# Changing a minibinder against a polymerase nucleotidyl transferase domain

The target was a polymerase nucleotidyl transferase domain-containing protein from Alphaproteobacteria.

Target sequence: MNRFIGSQEEFLTDHASYFLDKKSLYLEIKKSIAEETNFPLSMIRICGSAYWGKSFKEGRAFTPGVSDLDVAIIDANAYVKLMSETRTITKGFTDLTQFPAYGNSVDRFKEYAIKKGIIITSMMPRTKTKKILDKASHTISRKYIEHFSKISFLIYDTEISFTDKQAPAFKKFNEEKI

Starting binder: MESLPERLLRVAKEAAEDRDDPEEIRVINIYRILYNFRPDIGGDSEEAKKLRELFKEISSKLSPGQIEKLKEKIR

The predicted pose of the binder on its target:
Amino acid sequence: MNRFIGSQEEFLTDHASYFLDKKSLYLEIKKSIAEETNFPLSMIRICGSAYWGKSFKEGRAFTPGVSDLDVAIIDANAYVKLMSETRTITKGFTDLTQFPAYGNSVDRFKEYAIKKGIIITSMMPRTKTKKILDKASHTISRKYIEHFSKISFLIYDTEISFTDKQAPAFKKFNEEKI
Amino acid sequence: MESLPERLLRVAKEAAEDRDDPEEIRVINIYRILYNFRPDIGGDSEEAKKLRELFKEISSKLSPGQIEKLKEKIR
């Protein structure tokens, strides 16, 4: 069975486990993200532990008030824009001093962007768009502090990049259902 | 109506009282909350003062190396 087709079917509906009994809150949060970031509402997806109910990487439930809300922006134009801004601020990756002072931020950024079509915004330099995303995270998190403490934005160049990234969690989720 | 510091103090207390988590995890969870909202705990209210004291106490339970790793993972 092609696992990627199953993952694509899973994400045809727009839902998240944590918000199943809080549908108006779910819609409010997505709308706030669209408003604060100016990305189209249709390109914004909730994923990660809020989506599944737990983190399969860490083995922990989504913890209200503590956990990050993982948000996917699935938009080729956003991907190109952020890559262009990163190339500019780093002078074509010749000046790496603008990357976060994490040990492997440059390598992680390049690996995901090049191999997977995914921009991990916590690993990128503070470009104009990065600043907007950070402000949106803080502004929205202040409104919903009982639910999450931060928004983590990942930018996907295509829907295929998004569904491919979700496939391991989808597999683990189905294995645990049985 | 609850102020932001009042709401934050309640969320931090709930994280501190979660008996399903080991104490080390509870300390880490409280650090994450207070670090993410550190711009918001700087006021003069009684609750903001309590939150700053709590942040100092929680930070003292973590080594500088643990704090740097948490800052790398906090998004």

All structures and binding effects here were computed rather than measured, so they may be mistaken.

## Step 1: R7→Y + I33→Q + N36→E

With R7→Y + I33→Q + N36→E, the binder was predicted to bind much worse than the starting design, which remained the baseline. The variant could not be placed reliably on the target, leaving only the old contacts to reason from.

In the binder's first helix, R7 had formed a salt bridge with target E146, hydrogen-bonded to the K143 backbone and rested against I145. In the second helix, I33 had touched target V66, while N36 had hydrogen-bonded to S149 and leaned on K150. Tyrosine cannot make a salt bridge, glutamine makes a greasy contact polar, and glutamate lacks asparagine's hydrogen-bond donor. Any of these could have contributed.

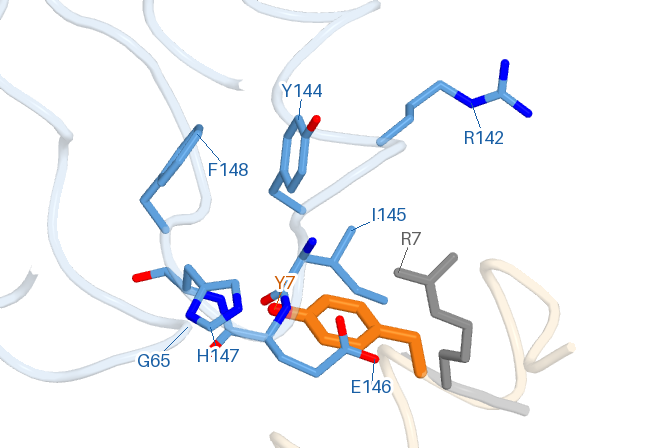
R7→Y near target I145 and E146, with the variant overlaid on the earlier pose, the old side chain in gray, the new one in orange and target residues in blue. These views use one predicted model apiece and draw its polar contacts as dashes; only those that persist from model to model count as bonds in the text.

## Step 2: R32→K + F37→H + K73→R

The predicted effect of R32→K + F37→H + K73→R was positive, and this variant became the baseline.

In the second helix, K32 kept the salt bridge that arginine had made with target D68. It also lay against V66 and hydrogen-bonded to that residue's backbone. H37, smaller and more polar than phenylalanine, stayed on target S141 and I145 but gave up R142 and S149. Binder D40 also stopped packing against R142.

Near the binder's C-terminus, K73 had had no lasting partner, whereas R73 paired with target E58. The added polar contacts may have outweighed the lost packing, but no single change could be credited.

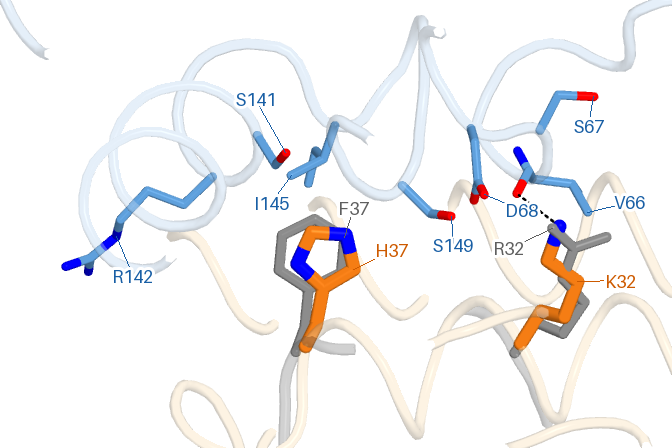
F37→H and R32→K, shown with target V66, D68, S141, R142, I145 and S149.

## Step 3: K32→Y

K32→Y was predicted to destabilize the complex severely and was dropped. No dependable binding arrangement emerged.

Arginine and lysine, both flexible and positive, had each reached target D68 from this position. Tyrosine removed the charge and put a rigid ring beside the target's V66–D68 loop. Poor fit, lost charge or both may explain the result.

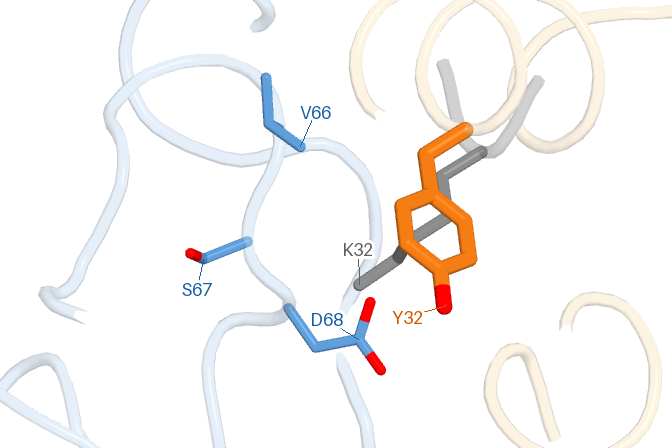
K32→Y beside target V66, S67 and D68.

## Step 4: H37→Y

H37→Y underperformed in silico by a wide margin, so the baseline kept its histidine. The variant's position on the target was left uncertain.

H37 had nestled against target S141 and I145. The starting phenylalanine had also fitted there, so a six-membered ring was probably not the problem in itself. More likely, tyrosine's hydroxyl made the side chain too long or found no hydrogen-bonding partner in a tight space.

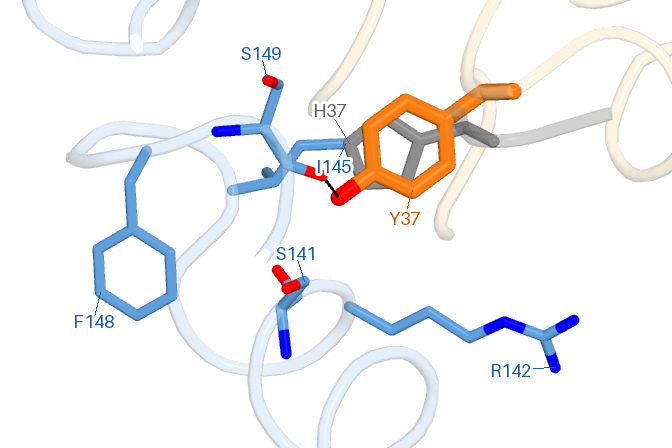
H37→Y among target S141, R142, I145, F148 and S149.

## Step 5: L4→N

For L4→N, the predicted effect was strongly negative, and the change was discarded. The model no longer gave a trustworthy complex.

L4, near the start of the first helix, had covered target I145 and part of R142. Leucine suits both an isoleucine and the hydrocarbon stem of an arginine. Asparagine is shorter, polar and less favorable in a helix, so it probably left this surface poorly covered.

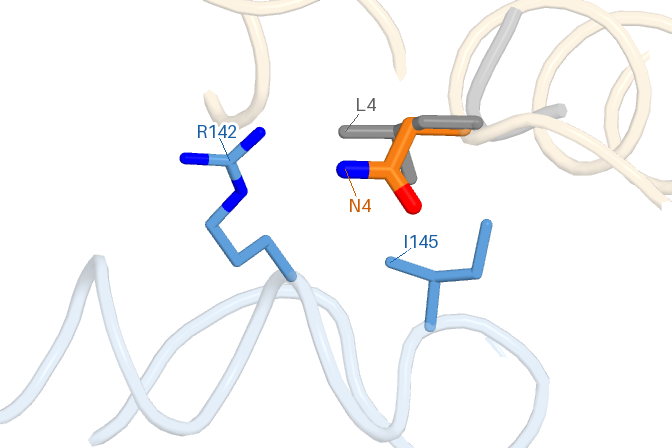
L4→N next to target R142 and I145, with the variant superimposed on the earlier pose.

## Step 6: I33→V

The binder carrying I33→V was predicted to bind far better and took over as the baseline.

Valine touched target V66 just as isoleucine had, while binder K32 lost its hydrogen bond to the V66 backbone and its salt bridge with D68. These contacts did not explain the gain. One possibility is that removing a single carbon relieved crowding and let the second helix sit more comfortably, while keeping the site nonpolar. The result also suggested that the salt bridge at position 32 was dispensable, making tyrosine's shape the likelier problem in step 3.

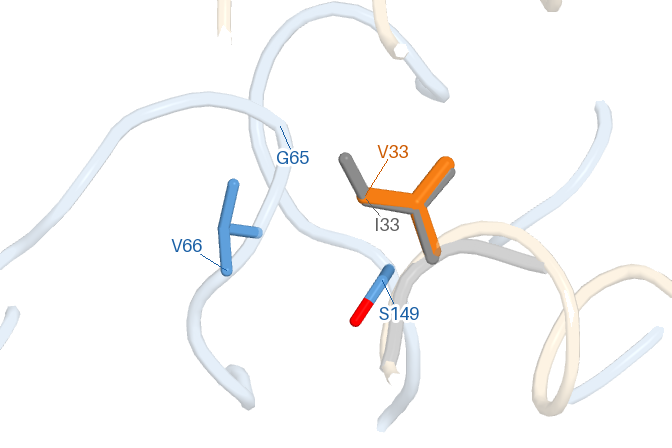
I33→V with target G65, V66 and S149.

## Step 7: R10→M + R19→L + I25→E

R10→M + R19→L + I25→E heavily underperformed the baseline in silico and was set aside. There was no credible docked structure to inspect.

In the baseline, R10 on the first helix had formed a salt bridge with target E146, loop residue R19 had lain against target T63, and I25 on the second helix had only grazed target R60. Methionine could not replace the charge pairing with E146, which made it a reasonable suspect, though the three changes were not separated. Glutamate might have paired with R60, but any such benefit did not rescue the variant.

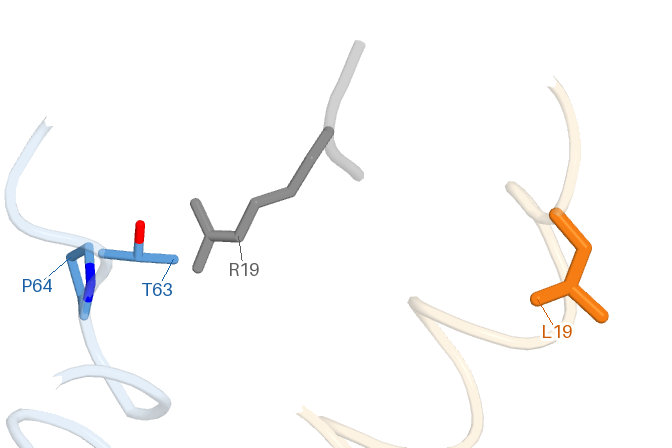
R19→L near target T63 and P64, with the variant placed on the earlier pose.

## Step 8: R75→N

With R75→N, the complex was predicted to be less stable, and arginine was retained.

R75, the binder's last residue, had made a hydrogen bond to target Y102 through its backbone. N75 held no persistent contact with the target. Asparagine has the same backbone, so the effect was presumably indirect: the long, positive side chain may have helped hold the tail in place.

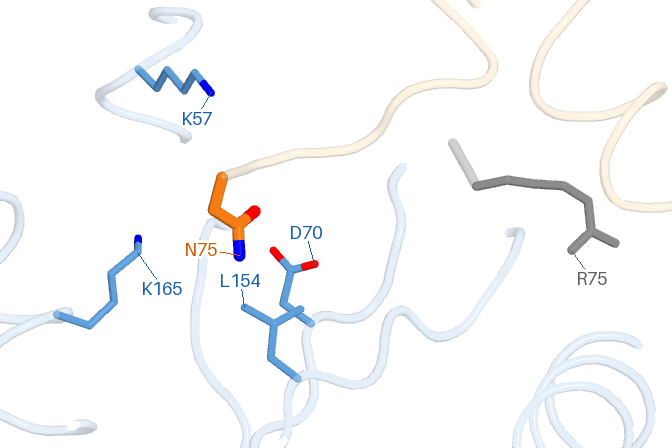
R75→N with target K57, D70, L154 and K165, the old binder being overlaid on the new pose.

## Step 9: I25→W + E68→L + I74→Q

The predicted effect of I25→W + E68→L + I74→Q was roughly neutral, and the baseline stayed as it was.

W25 lay against target R60, which isoleucine had only skimmed, and tryptophan is generally a good partner for arginine. In the binder's fourth helix, E68 had brushed target Y102 and G103, and L68 merely brushed Y102. Q74 preserved the hydrogen bond to target K150, as one might expect for a bond made by the binder's backbone. These positions seemed tolerant, although a gain and a loss could have cancelled.

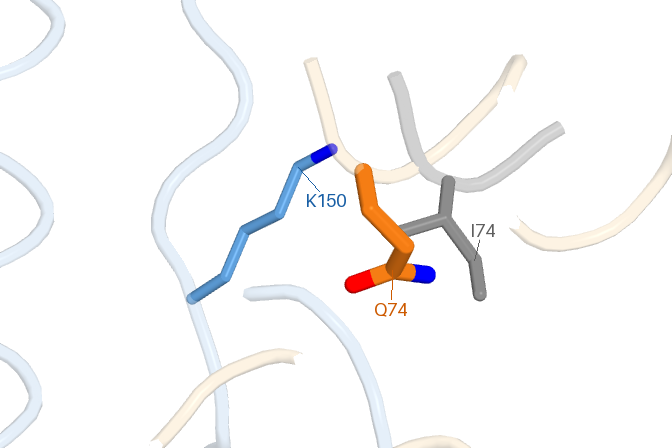
I74→Q beside target K150.

## Step 10: R10→D

On its own, R10→D was predicted to bind far worse than the baseline and was not kept.

The salt bridge with target E146 disappeared, and D10 found no other partner. The losses spread further: binder L4 came away from target I145, and binder N36 and H37 no longer packed against S149. Aspartate probably repelled E146, unsettling both helices. Together with the methionine variant in step 7, this pointed to a need for positive charge here.

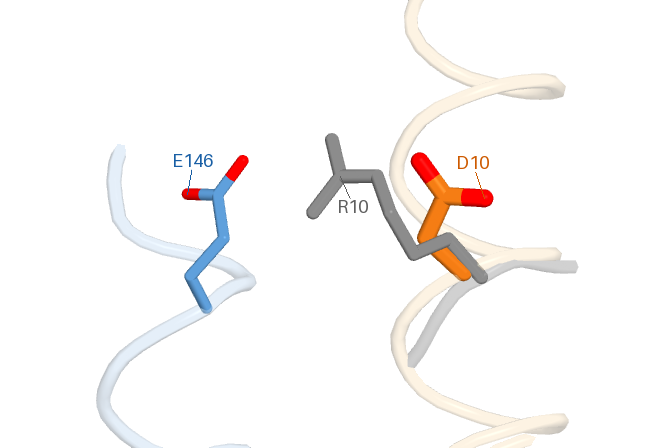
R10→D and target E146.

## Step 11: L4→K + I25→L + I74→E

L4→K + I25→L + I74→E was predicted to destabilize the complex greatly, so none of the three went forward. The modelled placement was too uncertain to show new contacts.

Lysine put a positive charge where L4 had rested on target I145 and the already positive R142. By contrast, I25 had scarcely reached target R60, and I74 had bonded to target K150 through its backbone. Both positions had accepted other residues in step 9. Given step 5, the loss of L4 was the most plausible cause, though it was not isolated here.

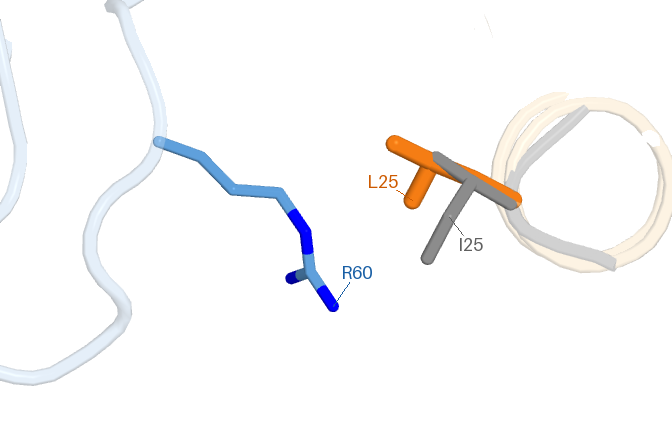
I25→L near target R60, with the variant superimposed on the earlier pose.

## Step 12: R19→Y

R19→Y performed about the same as the baseline in silico and was not adopted.

The arginine had touched target T63 from the loop after the first helix, whereas tyrosine made no lasting contact. That contact apparently contributed little. This also made R19→L a less likely cause of the decline in step 7.

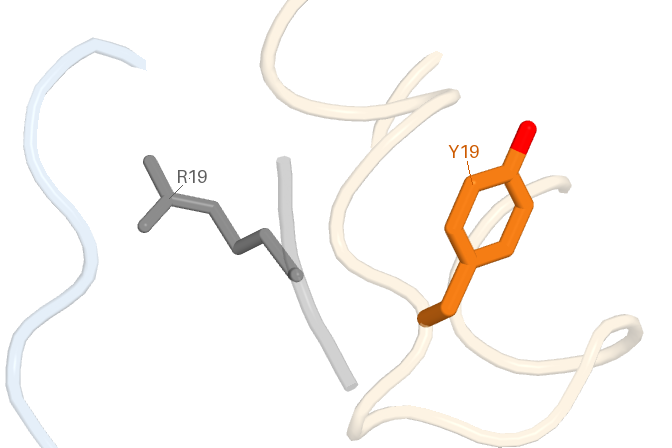
R19→Y, with the old binder overlaid on the new pose and no target residue near enough to be drawn.

## Step 13: L4→H + L8→K + I74→L

The combination L4→H + L8→K + I74→L had a large negative predicted effect and was rejected. It yielded no convincing bound structure.

L4 and L8, a helical turn apart, had both pressed against target I145. Histidine and lysine made that nonpolar face polar, which probably spoiled the fit. I74→L was a conservative swap at a residue that had bonded through its backbone, so it seemed less likely to be responsible.

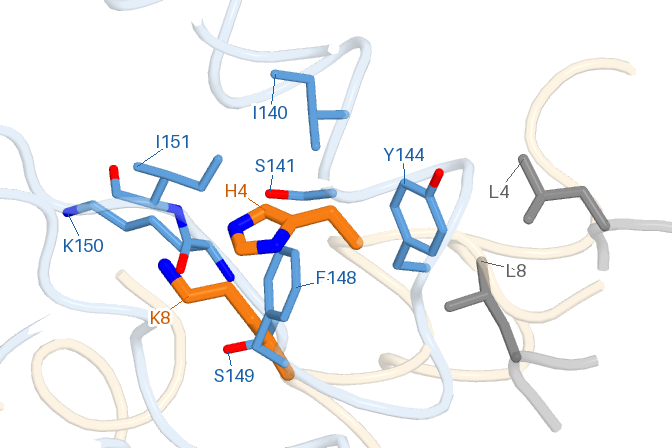
L4→H and L8→K with target residues including S141, Y144 and F148, the variant being placed on the earlier pose.

## Step 14: D21→F + L70→V + E72→H

With D21→F + L70→V + E72→H, the binder outperformed the baseline in silico and replaced it.

Loop residue D21, paired with target R60 in the starting design, had no regular partner by this point. F21 set its ring against target T63. In the fourth helix, binder position 70 stayed clear of the target as either leucine or valine. H72 kept the contact with target Y102 but lost glutamate's packing and backbone hydrogen bond with G103.

Elsewhere, binder K32 regained its salt bridge with target D68, and binder R73 paired with target D68 and D70. The new packing and charge pairs may both have helped, but the individual changes were not tested separately.

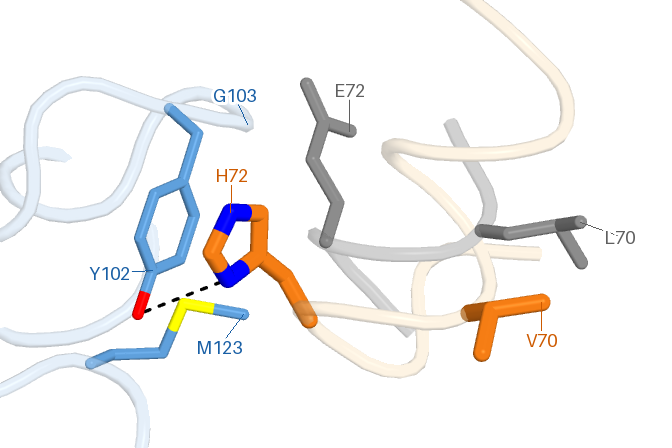
E72→H and L70→V with target Y102, G103 and M123.

## Step 15: L8→A

L8→A was predicted to bind worse, so leucine stayed.

The short alanine hardly reached target I145, and binder L4 lost its contact with I145 too. Binder E2 also ended up near the like-charged target E146. Alanine is favorable in helices, so the likely cost was lost nonpolar bulk, with L8 apparently helping to seat the start of the helix.

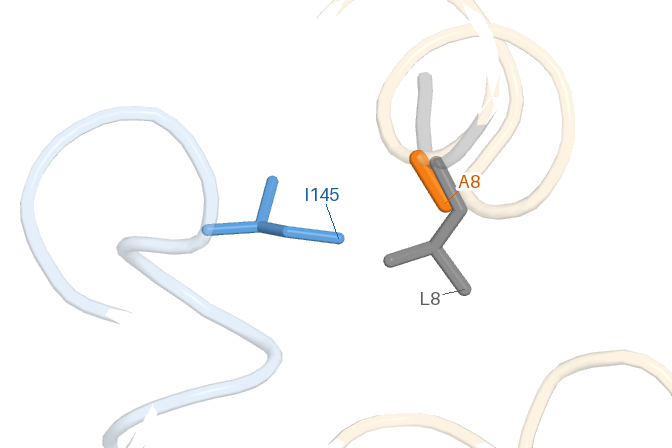
L8→A next to target I145.

## The best design

The best design came from step 14 and carried D21→F + R32→K + I33→V + F37→H + L70→V + E72→H + K73→R. It was predicted to bind far better than the starting binder, with a confidently modelled interface.

Final binder: MESLPERLLRVAKEAAEDRDFPEEIRVINIYKVLYNHRPDIGGDSEEAKKLRELFKEISSKLSPGQIEKVKHRIR

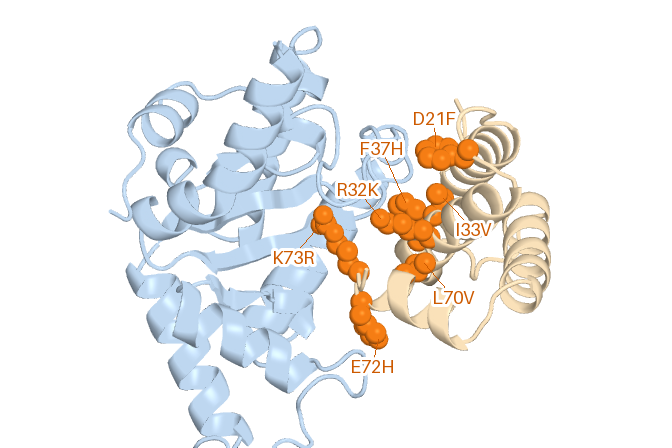
The final complex, with the target in pale blue, the binder in pale orange and the side chains that differ from the start as orange spheres.

## What this target wants from a binder

The predictions favored a first helix that covered target I145 with nonpolar side chains (L4, L8 and V11) and met E146 with positive ones (R7 and R10). Single changes supported L4, L8 and R10 directly. Polar residues at 4, too small a residue at 8 and an acid at 10 were the things to avoid.

On the second helix, they favored a close fit: valine at 33 against target V66, a flexible, positive side chain at 32 near D68, and histidine or phenylalanine at 37 against S141 and I145. Tyrosine was strongly disfavored at both 32 and 37. Binder N36 and D40 supplied polar contacts to target S149 and R142, though neither was tested alone.

Around the edges, the best modelled complex placed F21 on target T63 and H72 on Y102, with R73 reaching D68 and D70 and R75 reaching E58. Arginine was preferred to asparagine at 75, while binder positions 19, 25, 68 and 74 appeared to leave more room for variation.